Designing a minibinder against acylphosphatase

The target is acylphosphatase, with the sequence: MQLYVLITGRVQGVGFRNFTQLNAKQLGINGYAKNLPNGKVEVVAEGDKSQLDALIALLKEGPRYARVDALEIDERPFTGDYETFGVRY

The starting design is an 88-residue minibinder: QVTFTADDDDGDGDDNRITIIYDPDRRQIIIIFPDGRRIILIAPHLEALFRYLRQSRDPRLRRAGRRLLRYYRRHHRREYRRYRHYFQ

Co-folded model of the target and the binder:
């Protein structure tokens, strides 16, 4: 399963992408986290349902100085295109 | 937790069903679209939800907001009076 997640709030400049990468790697989730020009963070995550549900719970919290206001989540087919979890610029 | 389904469920075949789950204990509101996409609003209060729905460019979300307001009119009259202007 793949999730496409858009994260709205005070989520750039607060370590959100690194927070996501560290937690995704611990959960065995592949994909990436990227800052968008509109101030949102984009997360693509591939894994099984239980792993992805755990990641979503962590994204709701975010790192200490983030304020997460909303998550938009789109379920997509598994691609197998990712072998790790990266931070994209 | 309170769940609403907002659709034109009259048999026209146009499935605009949107589910809104208000979970004050978890401080979240979940909006679920017919195609499975969802939006989770974190630490919301009812004013923020009604504002979000009224200001949406998606007519399905505006309709869901009107259905939610009708629920509050029936069951939570104080809240209804505070929020009815969002859905004129």

The site is a stretch of target strand carrying the acidic Asp69, Glu72, Asp74 and Glu75 among the hydrophobic Val68, Ala70, Leu71 and Ile73, with Lys60 on a helix alongside. The binder pairs its fourth strand with this one: its Arg38, Ile40 and Ile42 make backbone hydrogen bonds to target Ile73, Leu71 and Asp69, respectively.

All structures and binding outcomes here are computed predictions, not measurements. Each round mutates the working design, the best so far, and its mutations carry forward only if the modelled interaction gets stronger.

Round 1 is Arg37Leu + Arg38Lys + Ile40Ala. The two binder arginines form salt bridges with target Glu72 and Glu75, respectively, and Ile40 rests against target Lys60 and Ile73. The modelled interaction gets much weaker, and the binder can no longer be placed reliably. Losing a charge pair and a hydrophobic side chain together is a plausible cause, but the effects cannot be separated.

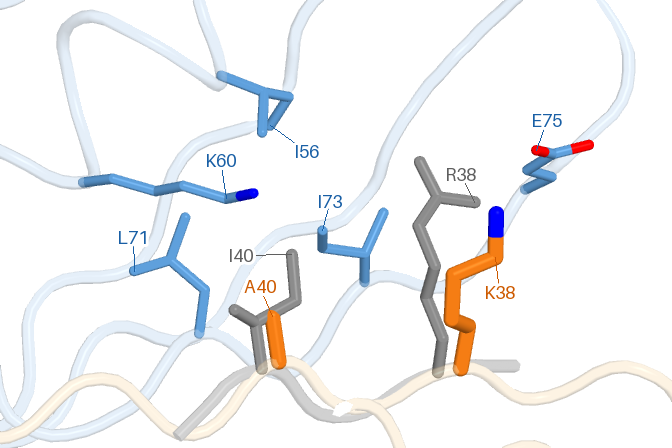
Binder Ile40Ala and Arg38Lys are shown near target Lys60, Leu71, Ile73 and Glu75, with old side chains gray, new ones orange and target residues blue. Each close-up shows one of several predicted models, with close polar atoms joined by dashes; some don't hold up in repeat predictions, and the text doesn't count them.

Round 2 tries Ile39Met, where the isoleucine lies against target Glu72. The modelled interaction is essentially unchanged, so the isoleucine stays. Methionine touches the same glutamate and seems to offer nothing extra.

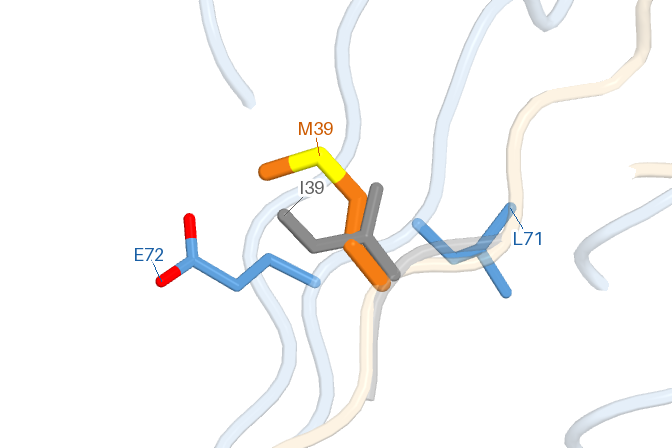
Binder Ile39Met is shown beside target Leu71 and Glu72.

Round 3 is Gln28Glu + Arg38Glu. Gln28, on the binder's third strand, hydrogen-bonds to target Lys60, while Arg38 touches target Ile73 and pairs with Glu75. The predicted strength stays about level, and neither mutation is kept. Glu28 makes a salt bridge with Lys60, whereas Glu38 retains only its backbone bond. A gain at one position may cancel a loss at the other.

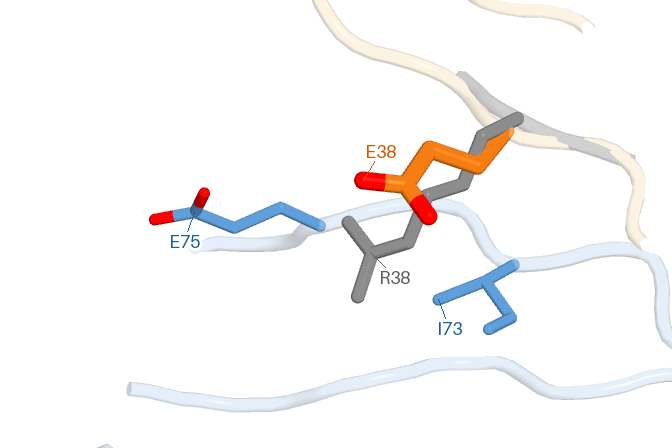
Binder Arg38Glu is shown with target Ile73 and Glu75.

Round 4 makes Phe33Tyr + Tyr71His, in the binder's third strand and second helix. Neither old residue has a lasting contact with the target. The modelled interaction gets stronger, and both mutations enter the working design. The new residues have no lasting contact either, so the interface does not explain the gain. An effect on the binder's own fold is possible.

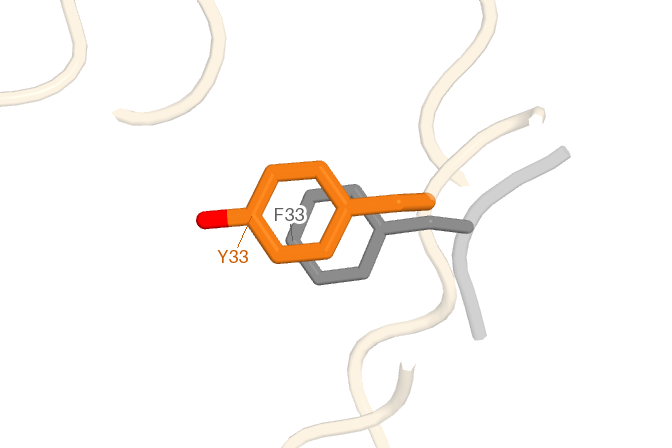
Binder Phe33Tyr is shown, with no target residue near enough to draw.

Round 5 is Arg27Gly + Leu41Phe + Ile42Leu. Arg27, on the third strand, does not engage the target, Leu41 only grazes target Asp69 and Ala70, and Ile42 sits against target Lys60, Val68, Asp69 and Leu71. The modelled interaction strengthens, and all three are carried forward.

Phe41 now rests on Ala70, and Leu42 keeps the backbone bond and the packing against Lys60, Val68 and Leu71. Elsewhere, binder His45 meets target Arg67, while binder Arg37 and Ile40 lose touch with target Asp74 and Ile73, respectively. Alanine's small side chain may leave room for a flat ring to lie over it, though no single mutation can take the credit.

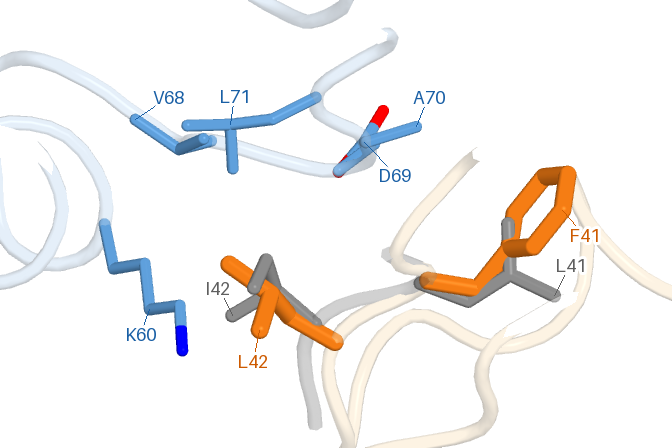
Binder Ile42Leu and Leu41Phe are shown with target Lys60, Val68, Asp69, Ala70 and Leu71.

Round 6 tests Arg38Gln, replacing the arginine that lies along target Ile73 and reaches Glu75. The modelled interaction gets weaker. Glutamine preserves the backbone bond but loses both side-chain contacts, so arginine's length and charge probably matter. This also fits the idea that Glu28 compensates for the same loss in round 3.

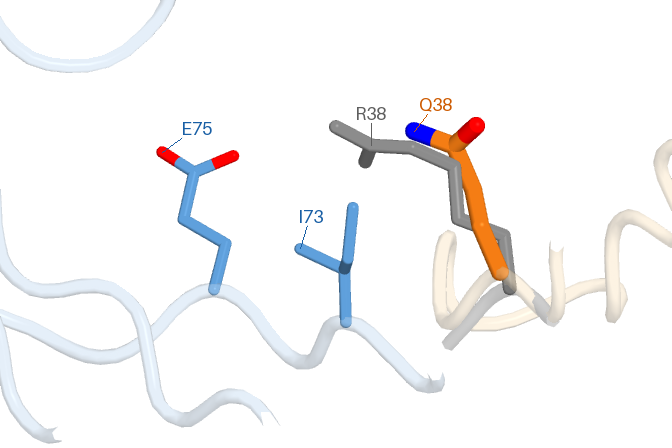
Binder Arg38Gln is shown beside target Ile73 and Glu75.

Round 7 combines Arg37Leu + Leu42Gln + Ala48Glu. Arg37 pairs with target Glu72, Leu42 covers the patch around target Val68 and Leu71, and Ala48, in the binder's first helix, just brushes target Asp69. The modelled interaction is far weaker. The binder shifts, none of the new residues holds a contact, and its Gln28 and His45 let go of the target too. Putting a polar amide on a hydrophobic patch, adding an acid near Asp69 and removing a salt bridge could each contribute.

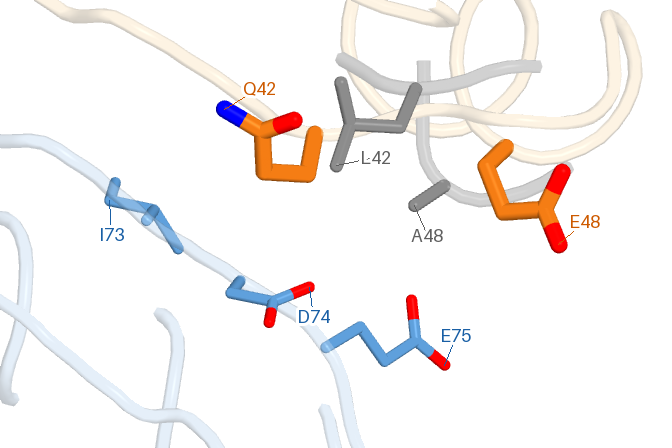
Binder Leu42Gln and Ala48Glu are shown near target Ile73, Asp74 and Glu75, with the old binder laid onto the new pose.

Round 8 is Ile39Leu + Ile40Leu, at isoleucines touching target Glu72 and Lys60, respectively. The modelled interaction weakens. Leu39 still meets Glu72, and Leu40 keeps its backbone bond but trades Lys60 for target Ile73. That trade may be unfavorable, or the strand may miss isoleucine's β-branching, which suits an extended backbone.

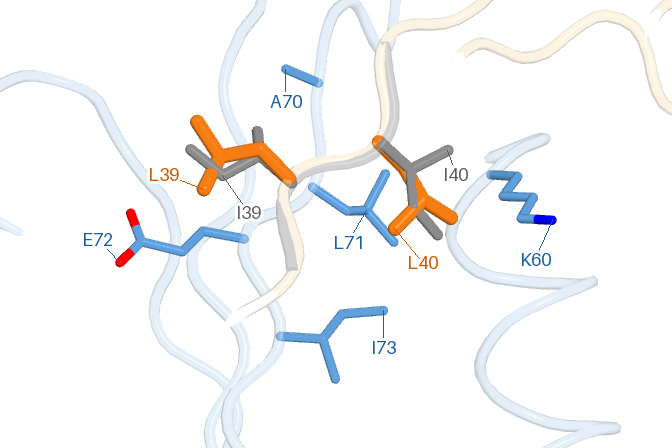
Binder Ile40Leu and Ile39Leu are shown with target Lys60, Leu71, Glu72 and Ile73.

Round 9 makes Ile39Gly + Ile40Phe + Leu42Lys, at residues that together cover target Glu72, Lys60, Val68 and Leu71. The predicted interaction becomes much weaker, and no dependable binding arrangement emerges. I can only infer why: glycine loosens a strand, phenylalanine may be too bulky here, and lysine brings a positive charge toward Lys60.

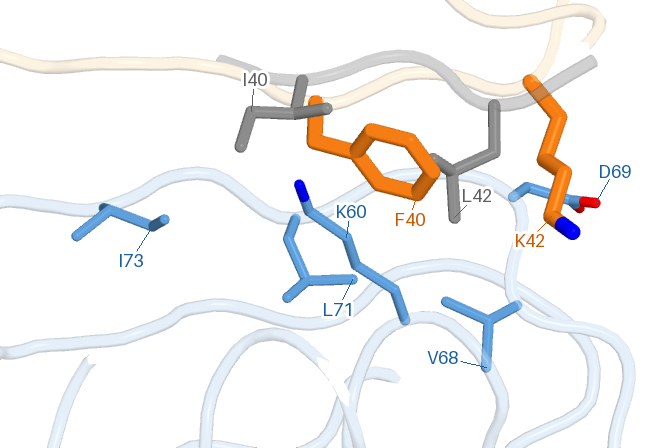
Binder Ile40Phe and Leu42Lys are shown with target Lys60, Val68, Asp69, Leu71 and Ile73.

Round 10 tries His45Arg, in a binder loop where the histidine leans on target Arg67. The result is a weaker modelled interaction. The new arginine forms a salt bridge with target Asp69, and binder Arg37 regains target Asp74, but Arg45 also lies close to the positive Arg67. Repulsion seems to outweigh the gains.

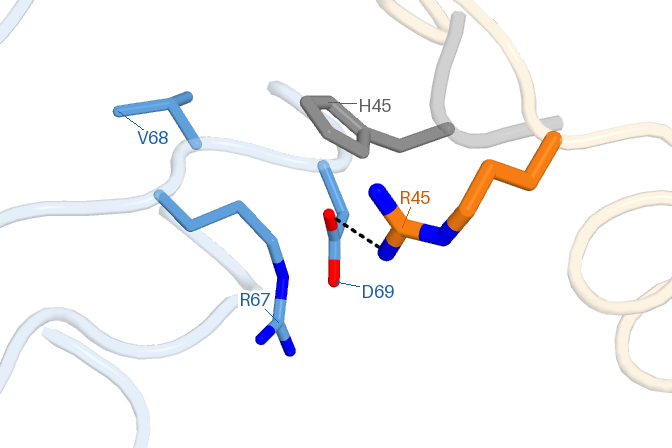
Binder His45Arg is shown near target Arg67, Val68 and Asp69.

Round 11 is Ile39Lys + Ile40Val. Ile39 touches target Glu72, and Ile40 touches target Lys60 while its backbone bonds to Leu71. The modelled interaction gets much weaker. Lys39 does form salt bridges with target Glu72 and Asp74, but the strand slips by two residues, so that binder Val40 bonds to target Ile73 and binder Leu42 to target Leu71. The binder loses the Gln28 hydrogen bond, the Arg37 salt bridge and the Arg38 backbone bond. The new charge pairs may draw it into a poorer register, perhaps helped by the smaller valine.

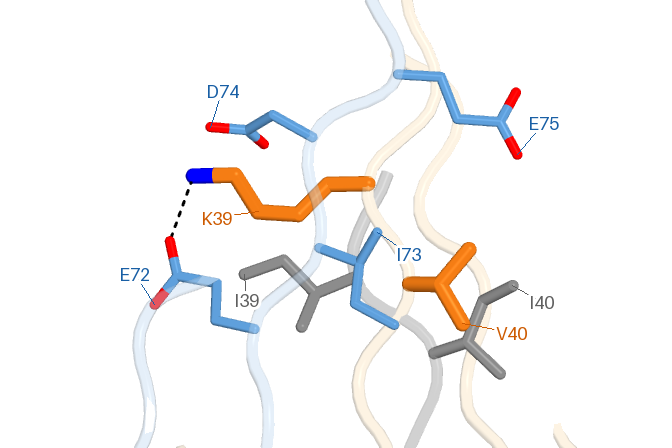
Binder Ile40Val and Ile39Lys are shown with target Glu72, Ile73, Asp74 and Glu75, with the old binder superimposed on the new pose.

Round 12 takes Arg37Leu alone, removing the salt-bridge partner of target Glu72. The modelled interaction weakens sharply. Leucine still lies against Glu72 and also touches target Asp74, so the missing charge is the likely cause. This mutation could account for much of the loss in rounds 1 and 7.

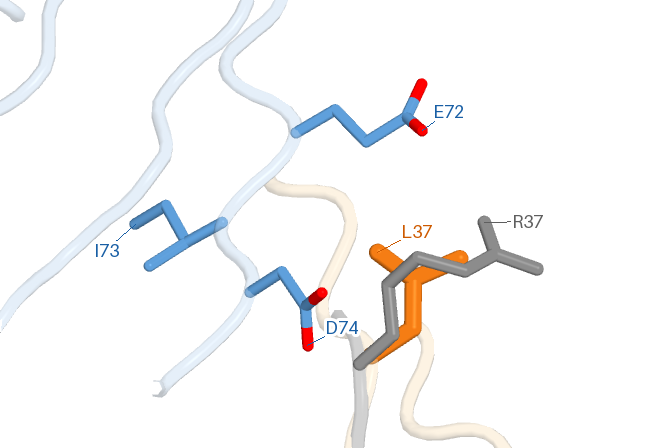
Binder Arg37Leu is shown beside target Glu72, Ile73 and Asp74.

Round 13 is Phe41Tyr, adding a hydroxyl to the ring over target Ala70. The modelled interaction comes out far weaker. Tyrosine only skims target Asp69 and Ala70, and binder His45 parts from target Arg67. The hydroxyl may be hard to accommodate, unseating the ring and the nearby loop.

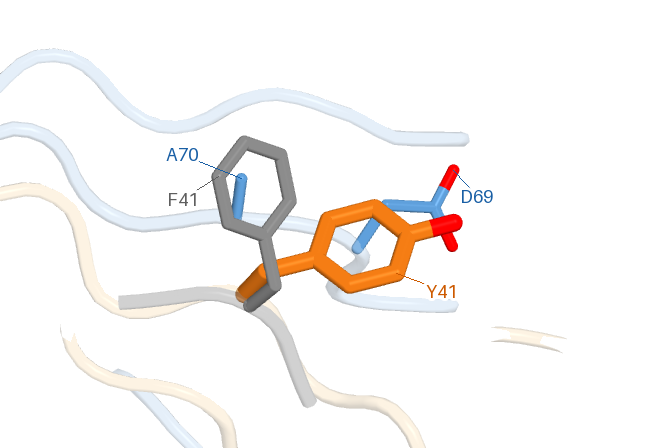
Binder Phe41Tyr is shown with target Asp69 and Ala70.

Round 14 tries Leu42Met, where leucine sits among target Lys60, Val68 and Leu71. The modelled interaction gets weaker. Methionine keeps the backbone bond but packs against target Asp69 in place of Leu71, and binder Arg37 picks up target Asp74. A branched side chain probably fills this hydrophobic patch better than a flexible, linear one.

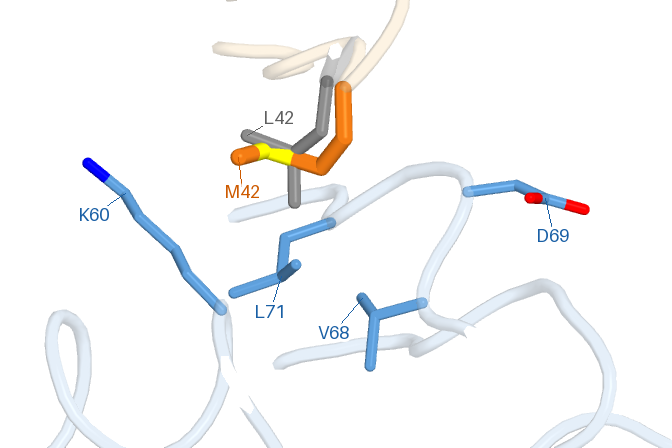
Binder Leu42Met is shown among target Lys60, Val68, Asp69 and Leu71.

Round 15 is Arg38Lys + Ile39Tyr + Leu42Gln, changing the residues that meet target Ile73 and Glu75, Glu72, and the Val68 patch, respectively. The modelled interaction is much weaker, with no trustworthy placement of the binder. Gln42 is a suspect, as in round 7, but neither round isolates it.

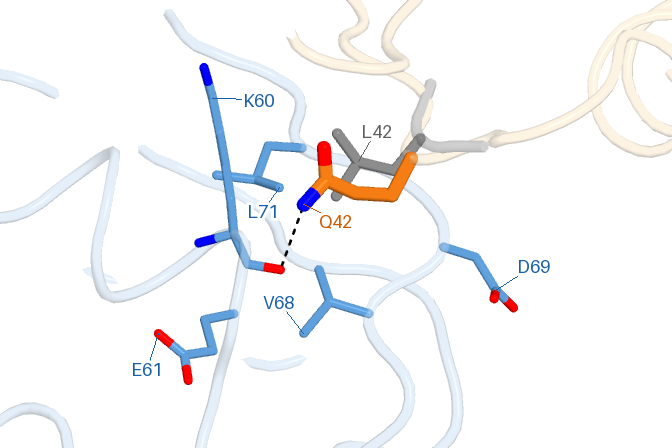
Binder Leu42Gln is shown with target Lys60, Glu61, Val68, Asp69 and Leu71.

Round 16 makes Leu46Tyr in the binder's first helix, where leucine has no persistent contact with the target. The modelled interaction gets stronger, and the mutation joins the working design. Tyrosine has no persistent contact either, so the contacts leave this gain unexplained.

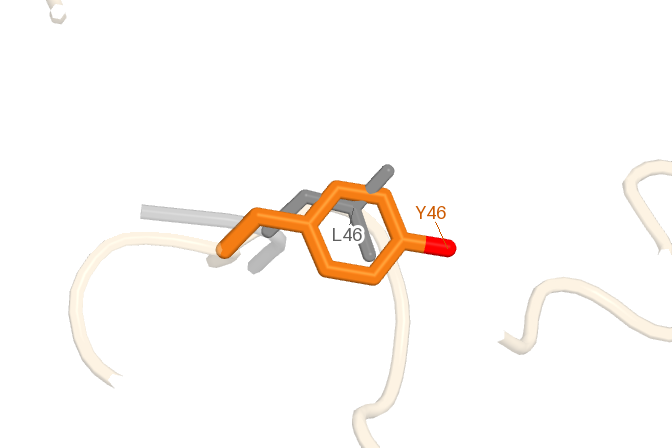
Binder Leu46Tyr is shown, with no target residue close enough to appear.

The best design overall carries Arg27Gly + Phe33Tyr + Leu41Phe + Ile42Leu + Leu46Tyr + Tyr71His. Its interface is confidently predicted, and its modelled interaction is much stronger than the starting design's.

Its sequence is: QVTFTADDDDGDGDDNRITIIYDPDRGQIIIIYPDGRRIIFLAPHYEALFRYLRQSRDPRLRRAGRRLLRHYRRHHRREYRRYRHYFQ

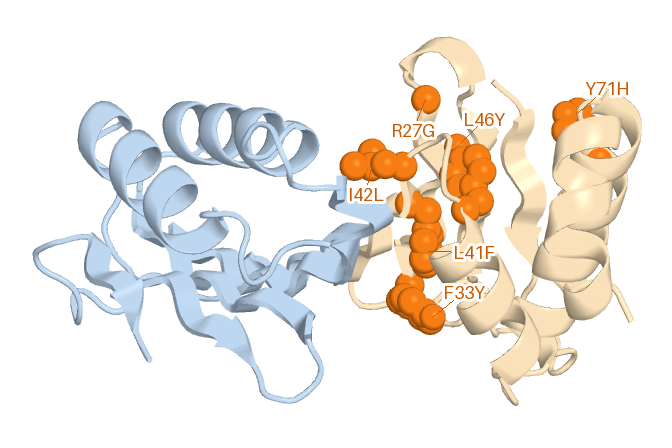
The whole final complex is shown with the target pale blue, the binder pale orange and the side chains that differ from the start as orange spheres.

For this target, the predictions favor a binder strand held in register by backbone bonds from positions 38, 40 and 42 to target Ile73, Leu71 and Asp69. At one end they favor arginines, especially at binder position 37 opposite target Glu72, and also at 38 opposite Glu75. The rest of the strand does best with hydrophobic side chains: isoleucine or methionine at 39, isoleucine at 40 against target Lys60, phenylalanine at 41 over Ala70, and leucine at 42 against Val68 and Leu71. On the flanks, binder Gln28 meets target Lys60 and binder His45 meets target Arg67. Positions outside the interface are also worth exploring, although their benefit is harder to explain.

The predictions argue against stripping the charge from position 37, putting tyrosine at 41 or methionine at 42, and placing arginine beside target Arg67. Less certainly, since these come only in combinations, they also disfavor polar residues at 42, replacements for Ile40, and lysine at 39. An added salt bridge is worth judging by what happens to the neighboring contacts and the strand register.